Scientist: The target is a bacterial branched-chain-amino-acid transaminase 1, possibly just one domain of it. Its sequence is: MALKELDWANLGFSYIKTDYRFIAHWKDGKWNEGELTQDNTLHIHEGSTALHYGQQCFEGLKAYRCKDGSINLFRPDQNAERMQRTADRLLMPRVPTELFIRACKKVVKANQDWLGPYGSGATLYLRPFLIGVGENIGVKAAPEFIFSVFCCPVGHISKVA

We start from this 63-residue minibinder: MSLREIFARINESLLARDTPEAKFLYHMFDYYADEYLAGDERNKPIAFNLAGKIIKFYGIFSN

The predicted pose of the binder on its target:
């Protein structure tokens, strides 16, 4: 067990780079399988609708360490379904519930050393997000989308968005 | 004119137009306007930026 050396009791709600995030792409009507990456930057087209028209959304949920050392996600299906409702309103493709939950689980597993010990009050905050990208200058929905999940260790007094 | 009335006027202008562009802008703006008016200020800059672009693009409130 090789937890990161953090001051678990005094964590706030700030960006701290963790090791892995998940990224999947929607193009030509379908999502790819997605993958984990260590790269915490995105390369998106300058015409991305997320930048110009707000065609984007995000979610927030937490993973926590249990007394037996296992890690649980709190109600990830609710976050997946809420993202789908937002996507419908913003004319974005739905992220399938299976994809959303698989992404969250992969991110938690790959970053488990960033989640504080049981009783510390620390949790792992997950930020799923969905953005419209690709070549566009028109007033219309994006031709491509990115779904991604990253995480940060946060303190027990933090609030989920 | 209240903010709620201003946002309603923008939505009315968008809905009165029968173009794909106005329909797309309605979906973007209505979502963020609803969110802001419901007290969620996380995306205030997006809501107000969209409002400004729509007002300028269509000449809303210009007599």
């Amino acid at each position: 067990m090789a937890l990161k050396e953090l001051d678990w009791a005094n964590l706030g709600f700030s960006y701290i780079k963790t090791d892995y995030r998940f990224i999947a792409h929607w193009k030509d009507g379908k999502w790819n399988e997605g993958e984990l990456t260590q790269d915490n930057t995105l390369h998106i087209h300058e015409g991305s609708t997320a930048l110009h028209y707000g065609q984007q959304c995000f979610e927030g949920l937490k993973a926590y360490r249990c007394k037996d050392g296992s890690i649980n996600l709190f109600r990830p299906d609710q976050n997946a379904e809420r993202m789908q409702r937002t996507a419908d309103r913003l004319l974005m493709p739905r992220v399938p519930t299976e994809l959303f939950i698989r992404a969250c689980k992969k991110v938690v597993k790959a970053n488990q050393d960033w989640l504080g010990p049981y009783g510390s009050g620390a949790t792992l905050y997950l930020r799923p997000f969905l953005i419209g990208v690709g070549e566009n200058i028109g007033v219309k929905a994006a031709p491509e989308f990115i779904f991604s999940v990253f995480c940060c260790p946060v303190g027990h007094i933090s609030k989920v968005a | 004119m209240s903010l709620r009335e201003i946002f309603a006027r923008i939505n009315e202008s968008l809905l009165a137009r029968d173009t794909p562009e106005a329909k797309f802008l309605y979906h973007m703006f209505d979502y963020y306007a609803d969110e802001y008016l419901a007290g969620d200020e996380r995306n205030k800059p997006i809501a107000f930026n969209l409002a400004g672009k729509i007002i300028k693009f269509y000449g809303i409130f210009s007599n």

Where does it sit?

Colleague: On a target site combining helical residues (His52, Tyr53, Thr86, Arg89, Leu90), strand residues (Gln56, Phe58) and loops (Gly54, Gln55, Leu91, Val139 to Ala141). The binder's second helix makes most contacts, helped by its third. All structures and outcomes here come from computer prediction, with nothing measured in a lab.

Scientist: The first step is Tyr32His. The binder's tyrosine hydrogen-bonds to target Gln56 and the Gly54 backbone. Is the variant predicted to bind more tightly than the start?

Colleague: Yes, more tightly, making it the best design so far. His32 keeps only the Gly54 bond. The smaller ring may fit more comfortably, though the contacts alone don't explain the gain.

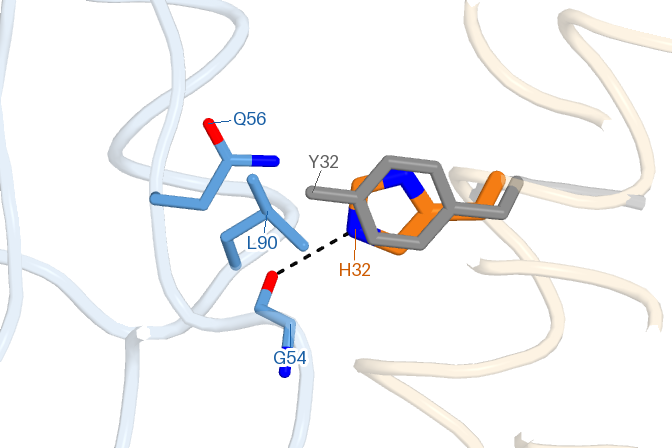
Tyr32His beside target Gly54, Gln56 and Leu90, with the old side chain gray, the new one orange and target residues blue. Throughout, dashed lines are the polar contacts of just the one model drawn; the discussion ignores those that don't recur across predictions.

Scientist: Next come Phe24Leu, Asp34His, Arg42Lys and Lys53Arg. The original residues touch, respectively, the target's patch around Tyr53 and Val139, its Arg89, its Phe58 and its His52. Stronger or weaker than the best design so far?

Colleague: Much weaker in the prediction, with no reliable placement. Losing a broad aromatic contact and a salt bridge could both matter, but their effects can't be separated.

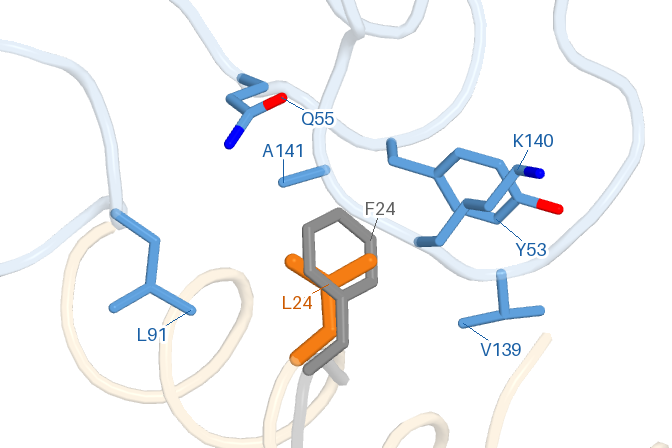
Phe24Leu with target Tyr53, Gln55, Leu91 and Val139 to Ala141.

Scientist: Take Asp34Glu alone, where the aspartate forms a salt bridge with target Arg89. For deciding what to keep, should it bind worse?

Colleague: No, about the same is expected, so Asp34 stays. Glutamate makes the same bridge, suggesting either length of acid can reach.

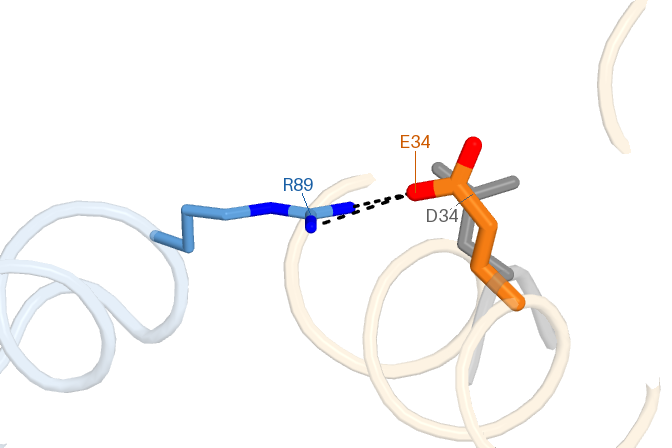
Asp34Glu beside target Arg89.

Scientist: Now Ile6Met, Asp18Asn and Arg42Tyr. Of these, only Arg42 has a steady contact, against target Phe58. Does the variant bind more tightly?

Colleague: Yes, by prediction, and all three carry forward. Tyr42 lies against Phe58 and adds a hydrogen bond to target Gln56, while Met6 and Asn18 make no lasting contact. A polar-tipped ring plausibly suits that spot, but the gain belongs to the group.

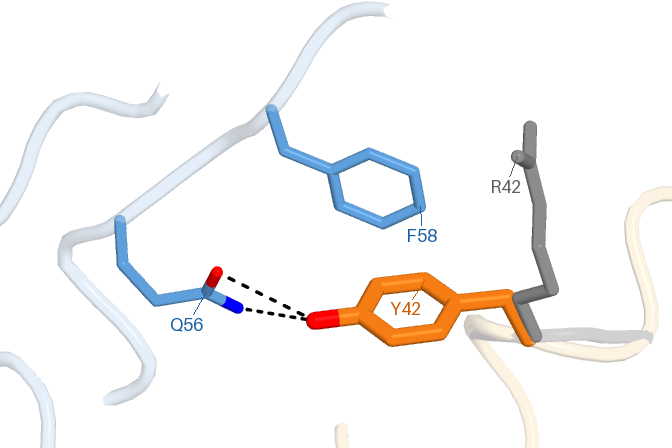
Arg42Tyr with target Gln56 and Phe58.

Scientist: What about Leu25Trp, Tyr31Met and Asp34Gln? Leu25 touches target Tyr53 and Val139, Tyr31 covers Thr86, Arg89 and Leu90, and Asp34 pairs with Arg89. Stronger or weaker?

Colleague: Far weaker, as modelled. Trp25 keeps the leucine's partners, but Met31 loses target Thr86, and neutral Gln34 loses the salt bridge. Thinner packing and the missing charge probably contribute.

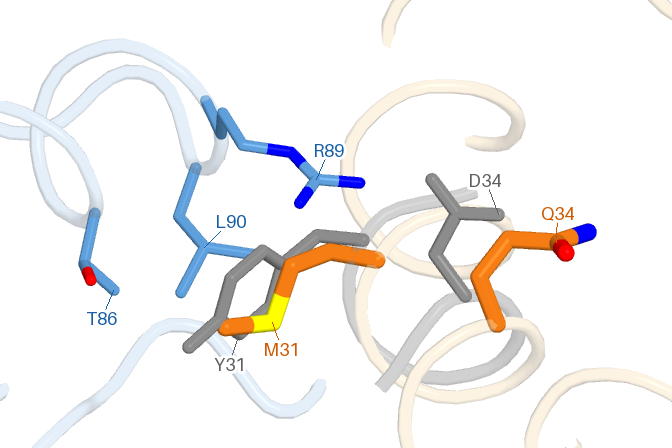
Tyr31Met and Asp34Gln with target Thr86, Arg89 and Leu90.

Scientist: Then Glu21Pro, Tyr31Leu and Lys53Arg. Glu21 rests on target Val139, Tyr31 on the Thr86 to Leu90 stretch, and Lys53 grazes His52. Should this bind worse than the best design so far?

Colleague: Yes, far worse is predicted, and its position is uncertain. Proline may disturb the second helix, and leucine may not cover what tyrosine did.

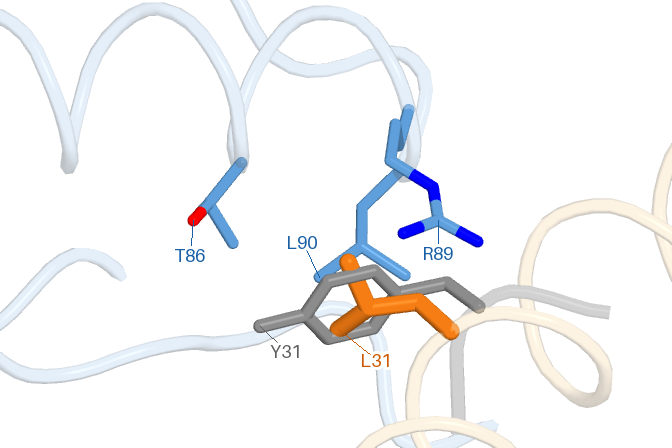
Tyr31Leu with target Thr86, Arg89 and Leu90.

Scientist: His27Glu changes a residue that hydrogen-bonds to the backbone of target Arg89 and touches Leu91. Is binding tighter?

Colleague: No, it's computed to be less tight. Glu27 still touches Leu91 but loses the bond, probably because a carboxylate can't donate to a backbone carbonyl. Elsewhere, binder Phe24 gains contact with target Leu91, and binder Tyr42 loses its bond to Gln56.

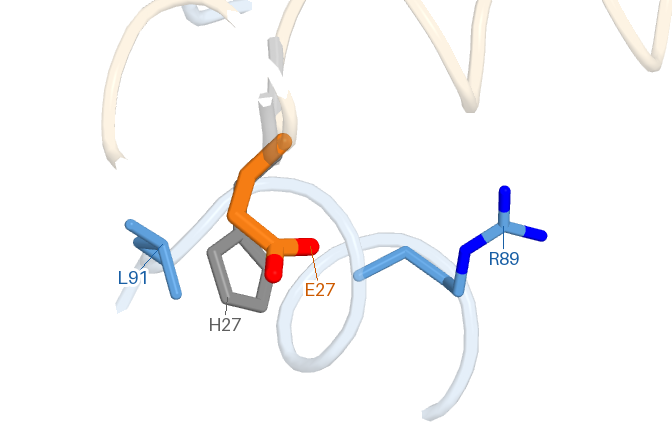
His27Glu with target Arg89 and Leu91.

Scientist: Consider Asp30Gln, Asp34Glu, Tyr42Trp and Asn49Leu. Both aspartates pair with target Arg89, Tyr42 meets Gln56 and Phe58, and Asn49 brushes His52. Stronger or weaker?

Colleague: Predicted weaker. Gln30 hardly reaches Arg89, although binder Glu34 and now Glu35 bridge to it. Trp42 and Leu49 have no steady contacts, and binder Leu25 leaves target Tyr53. The replacement bridge apparently doesn't offset these losses.

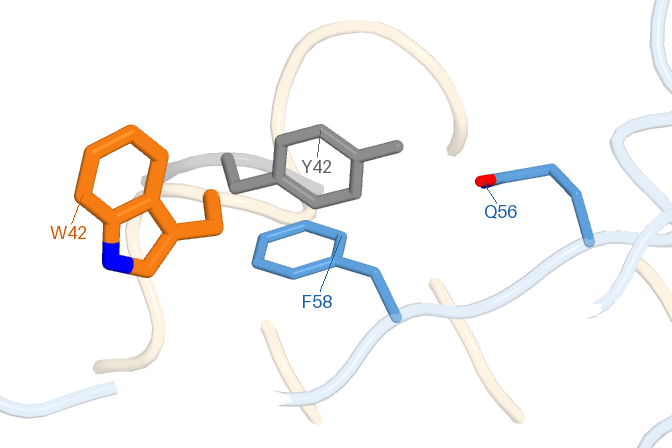
Tyr42Trp with target Gln56 and Phe58.

Scientist: Next are Glu21Thr, Tyr31Ile, His32Tyr and Tyr42Phe. The current residues meet, in order, target Val139, the Thr86 to Leu90 stretch, Gly54 and Leu90, and Gln56 and Phe58. Should we expect worse binding?

Colleague: Yes, much worse in the model, with no trustworthy arrangement. This undoes the favorable histidine and removes the ring at binder position 31, and either could contribute.

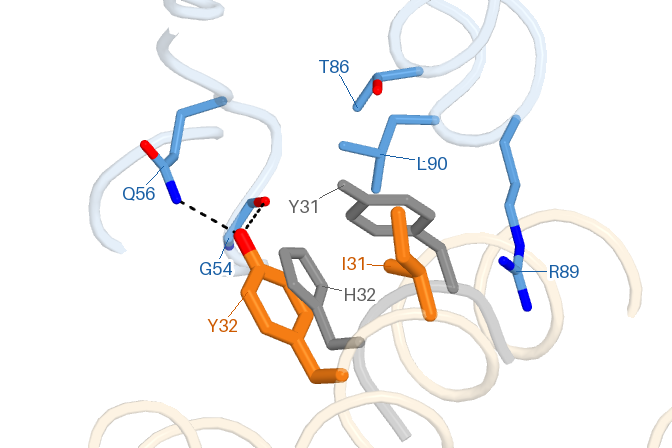
Tyr31Ile and His32Tyr with target Gly54, Gln56, Thr86, Arg89 and Leu90.

Scientist: How about Phe24Leu, Leu25Asp, Met28Phe and Lys53Pro? Phe24 and Leu25 share target Tyr53 and Val139, Met28 touches Gln55, Leu90 and Leu91, and Lys53 skims His52. Tighter?

Colleague: No, far less tight by prediction, and no dependable complex emerges. Likely liabilities include a charge against a greasy surface, reshaped packing and a proline in the third helix.

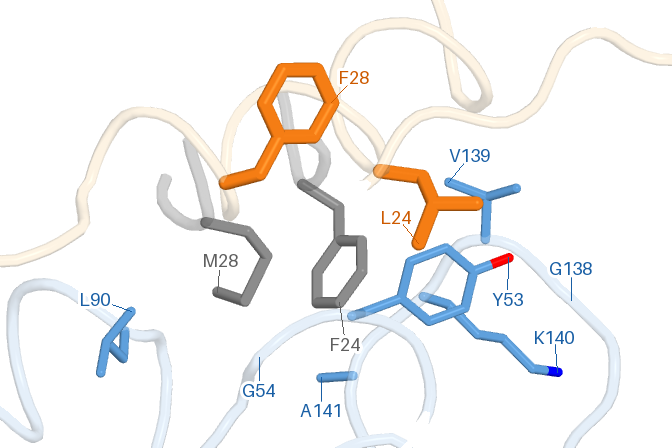
Phe24Leu and Met28Phe laid onto the earlier design's pose, near target Tyr53, Gly54, Leu90 and Gly138 to Ala141.

Scientist: Tyr42Asp replaces the ring that bonds to target Gln56 and lies against Phe58. Stronger or weaker?

Colleague: Neither, it's predicted to be about on par, and Tyr42 stays. Asp42 loses the bond and scarcely touches Phe58. Those contacts therefore seem dispensable, which cautions against crediting tyrosine for the earlier gain.

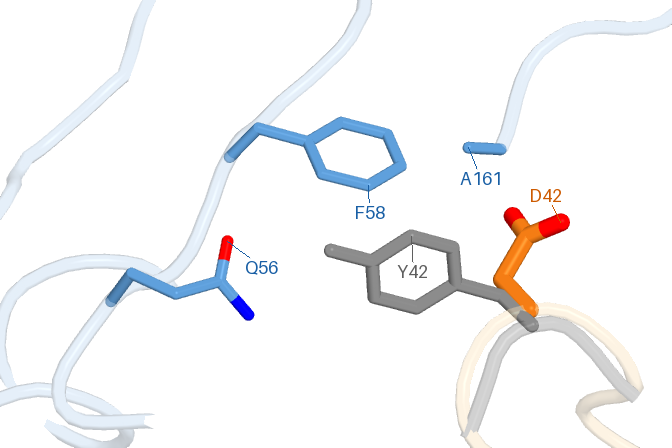
Tyr42Asp with target Gln56, Phe58 and Ala161.

Scientist: Now Leu25Phe, His27Asn and Leu50Arg. Both leucines touch target Tyr53, Leu25 also meets Val139, and His27 contacts Arg89 and Leu91. Should this bind worse?

Colleague: Yes, the expected binding is far worse, and the placement is unreliable. Added bulk and charge may crowd target Tyr53, while asparagine may not reach the histidine's partners.

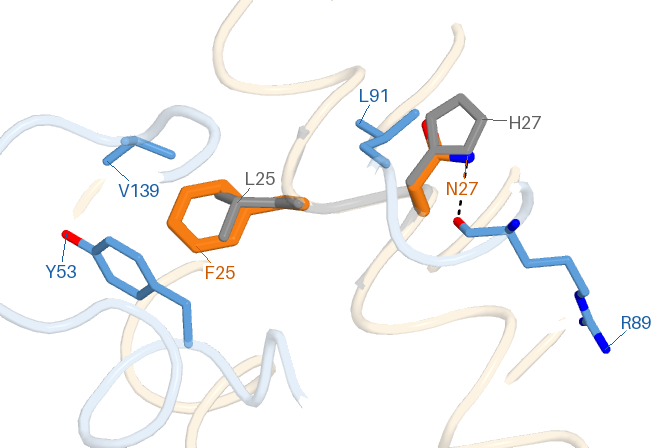
His27Asn and Leu25Phe with target Tyr53, Arg89, Leu91 and Val139.

Scientist: Met28Gln changes the residue nestled against target Gln55, Leu90 and Leu91. Does it bind more tightly?

Colleague: No, less tightly, says the prediction. Gln28 gains a hydrogen bond to the Leu90 backbone but loses Leu91, and binder Leu25 comes off target Tyr53. Nonpolar packing seems worth more here than an added bond.

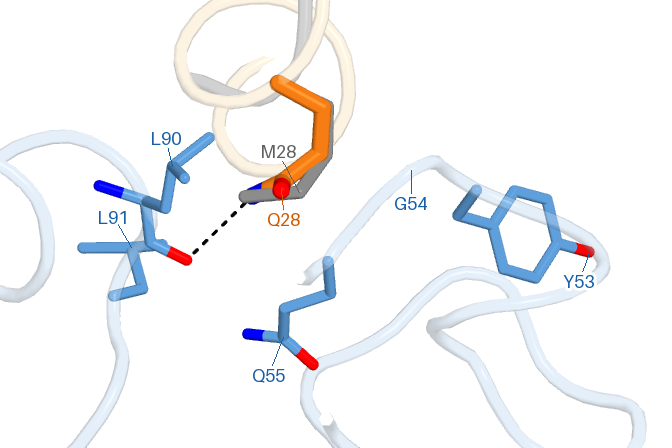
Met28Gln with target Tyr53, Gly54, Gln55, Leu90 and Leu91.

Scientist: Take Asn11Leu, Glu12Lys, Asp34Glu and Asn43His. Only Asp34 steadily engages the target, at Arg89. Stronger or weaker?

Colleague: Predicted stronger, so this becomes the best design so far. Glu34 keeps the bridge, and the others still make no steady contact. Since Asp34Glu alone made little difference, an effect on the binder's own helices is possible, but the contacts don't explain it.

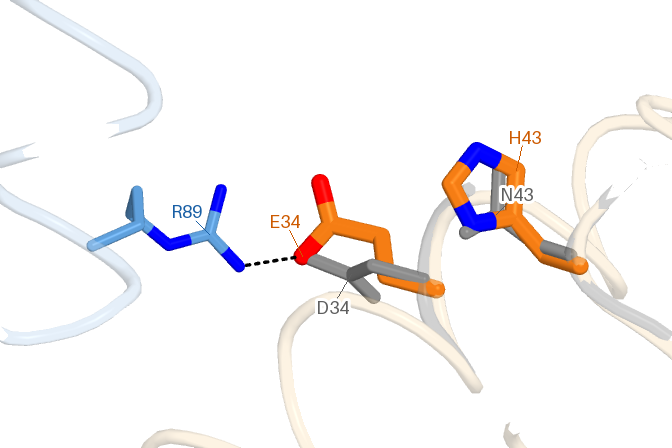
Asp34Glu and Asn43His, shown with target Arg89.

Scientist: What of Glu21Pro, Asp30Asn, Tyr31Gln and Leu50Ile? The present residues meet, respectively, target Val139, Arg89, the Thr86 to Leu90 stretch and Tyr53. Should binding be worse?

Colleague: Yes, far worse as computed. Pro21 and Ile50 keep their partners, but Gln31 loses target Thr86, and neither Asn30 nor binder Glu34 bridges to Arg89. The grip around that arginine appears to loosen.

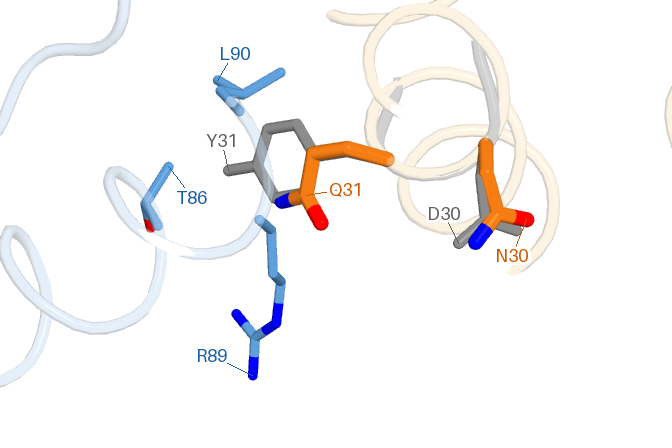
Tyr31Gln and Asp30Asn with target Thr86, Arg89 and Leu90.

Scientist: And Glu21Asp, Met28Ile and Tyr31Ile? Glu21 touches target Val139, Met28 meets Gln55 and Leu90, and Tyr31 spans Thr86, Arg89 and Leu90. Tighter?

Colleague: No, it's predicted to be much less tight, with no convincing docking. Short, branched isoleucines may fail to fill the space around target Leu90, though neither is tested alone.

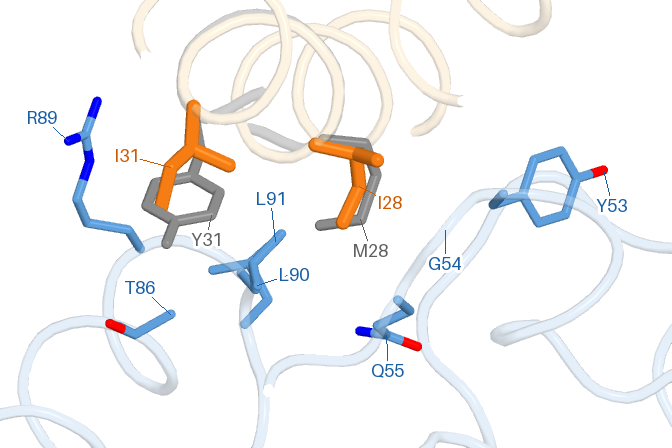
Met28Ile and Tyr31Ile with target Tyr53 to Gln55, Thr86 and Arg89 to Leu91.

Scientist: Which design comes out best overall?

Colleague: The one carrying Ile6Met, Asn11Leu, Glu12Lys, Asp18Asn, Tyr32His, Asp34Glu, Arg42Tyr and Asn43His. Its modelled interface is confident, and it is predicted to bind far better than the start. Its sequence is: MSLREMFARILKSLLARNTPEAKFLYHMFDYHAEEYLAGDEYHKPIAFNLAGKIIKFYGIFSN

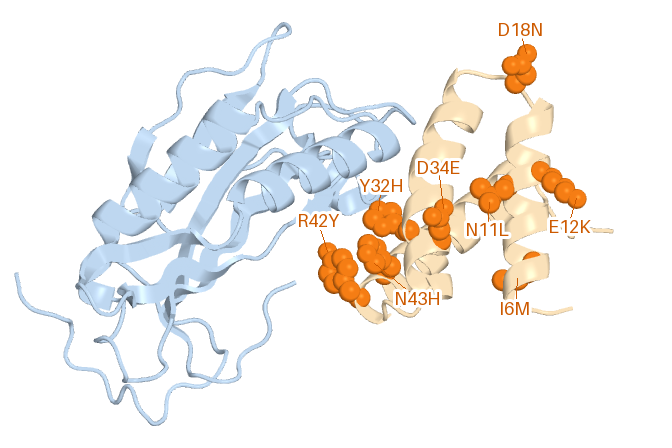
The final complex, with the target pale blue, the binder pale orange and side chains that differ from the start as orange spheres.

Scientist: So what does this target want from a binder?

Colleague: The predictions favor nonpolar packing from the second helix: binder Phe24 and Leu25 against target Tyr53 and Val139, flexible Met28 against Leu90, and Tyr31 across Thr86, Arg89 and Leu90. Binder Leu50 adds cover on Tyr53. Every variant replacing binder Glu21, Phe24, Leu25, Tyr31 or Leu50 fares far worse, though always with other mutations present.

They also favor histidines at binder positions 27 and 32, bonding to the target backbone at Arg89 and Gly54, and acids at 30 and 34 facing Arg89. Position 34 accepts aspartate or glutamate, and 42 tolerates tyrosine or aspartate. The clearest things to avoid are glutamate at 27 and glutamine at 28. On evidence from combined mutations only, the predictions also argue against neutralizing those acids or putting proline in the contacting helices.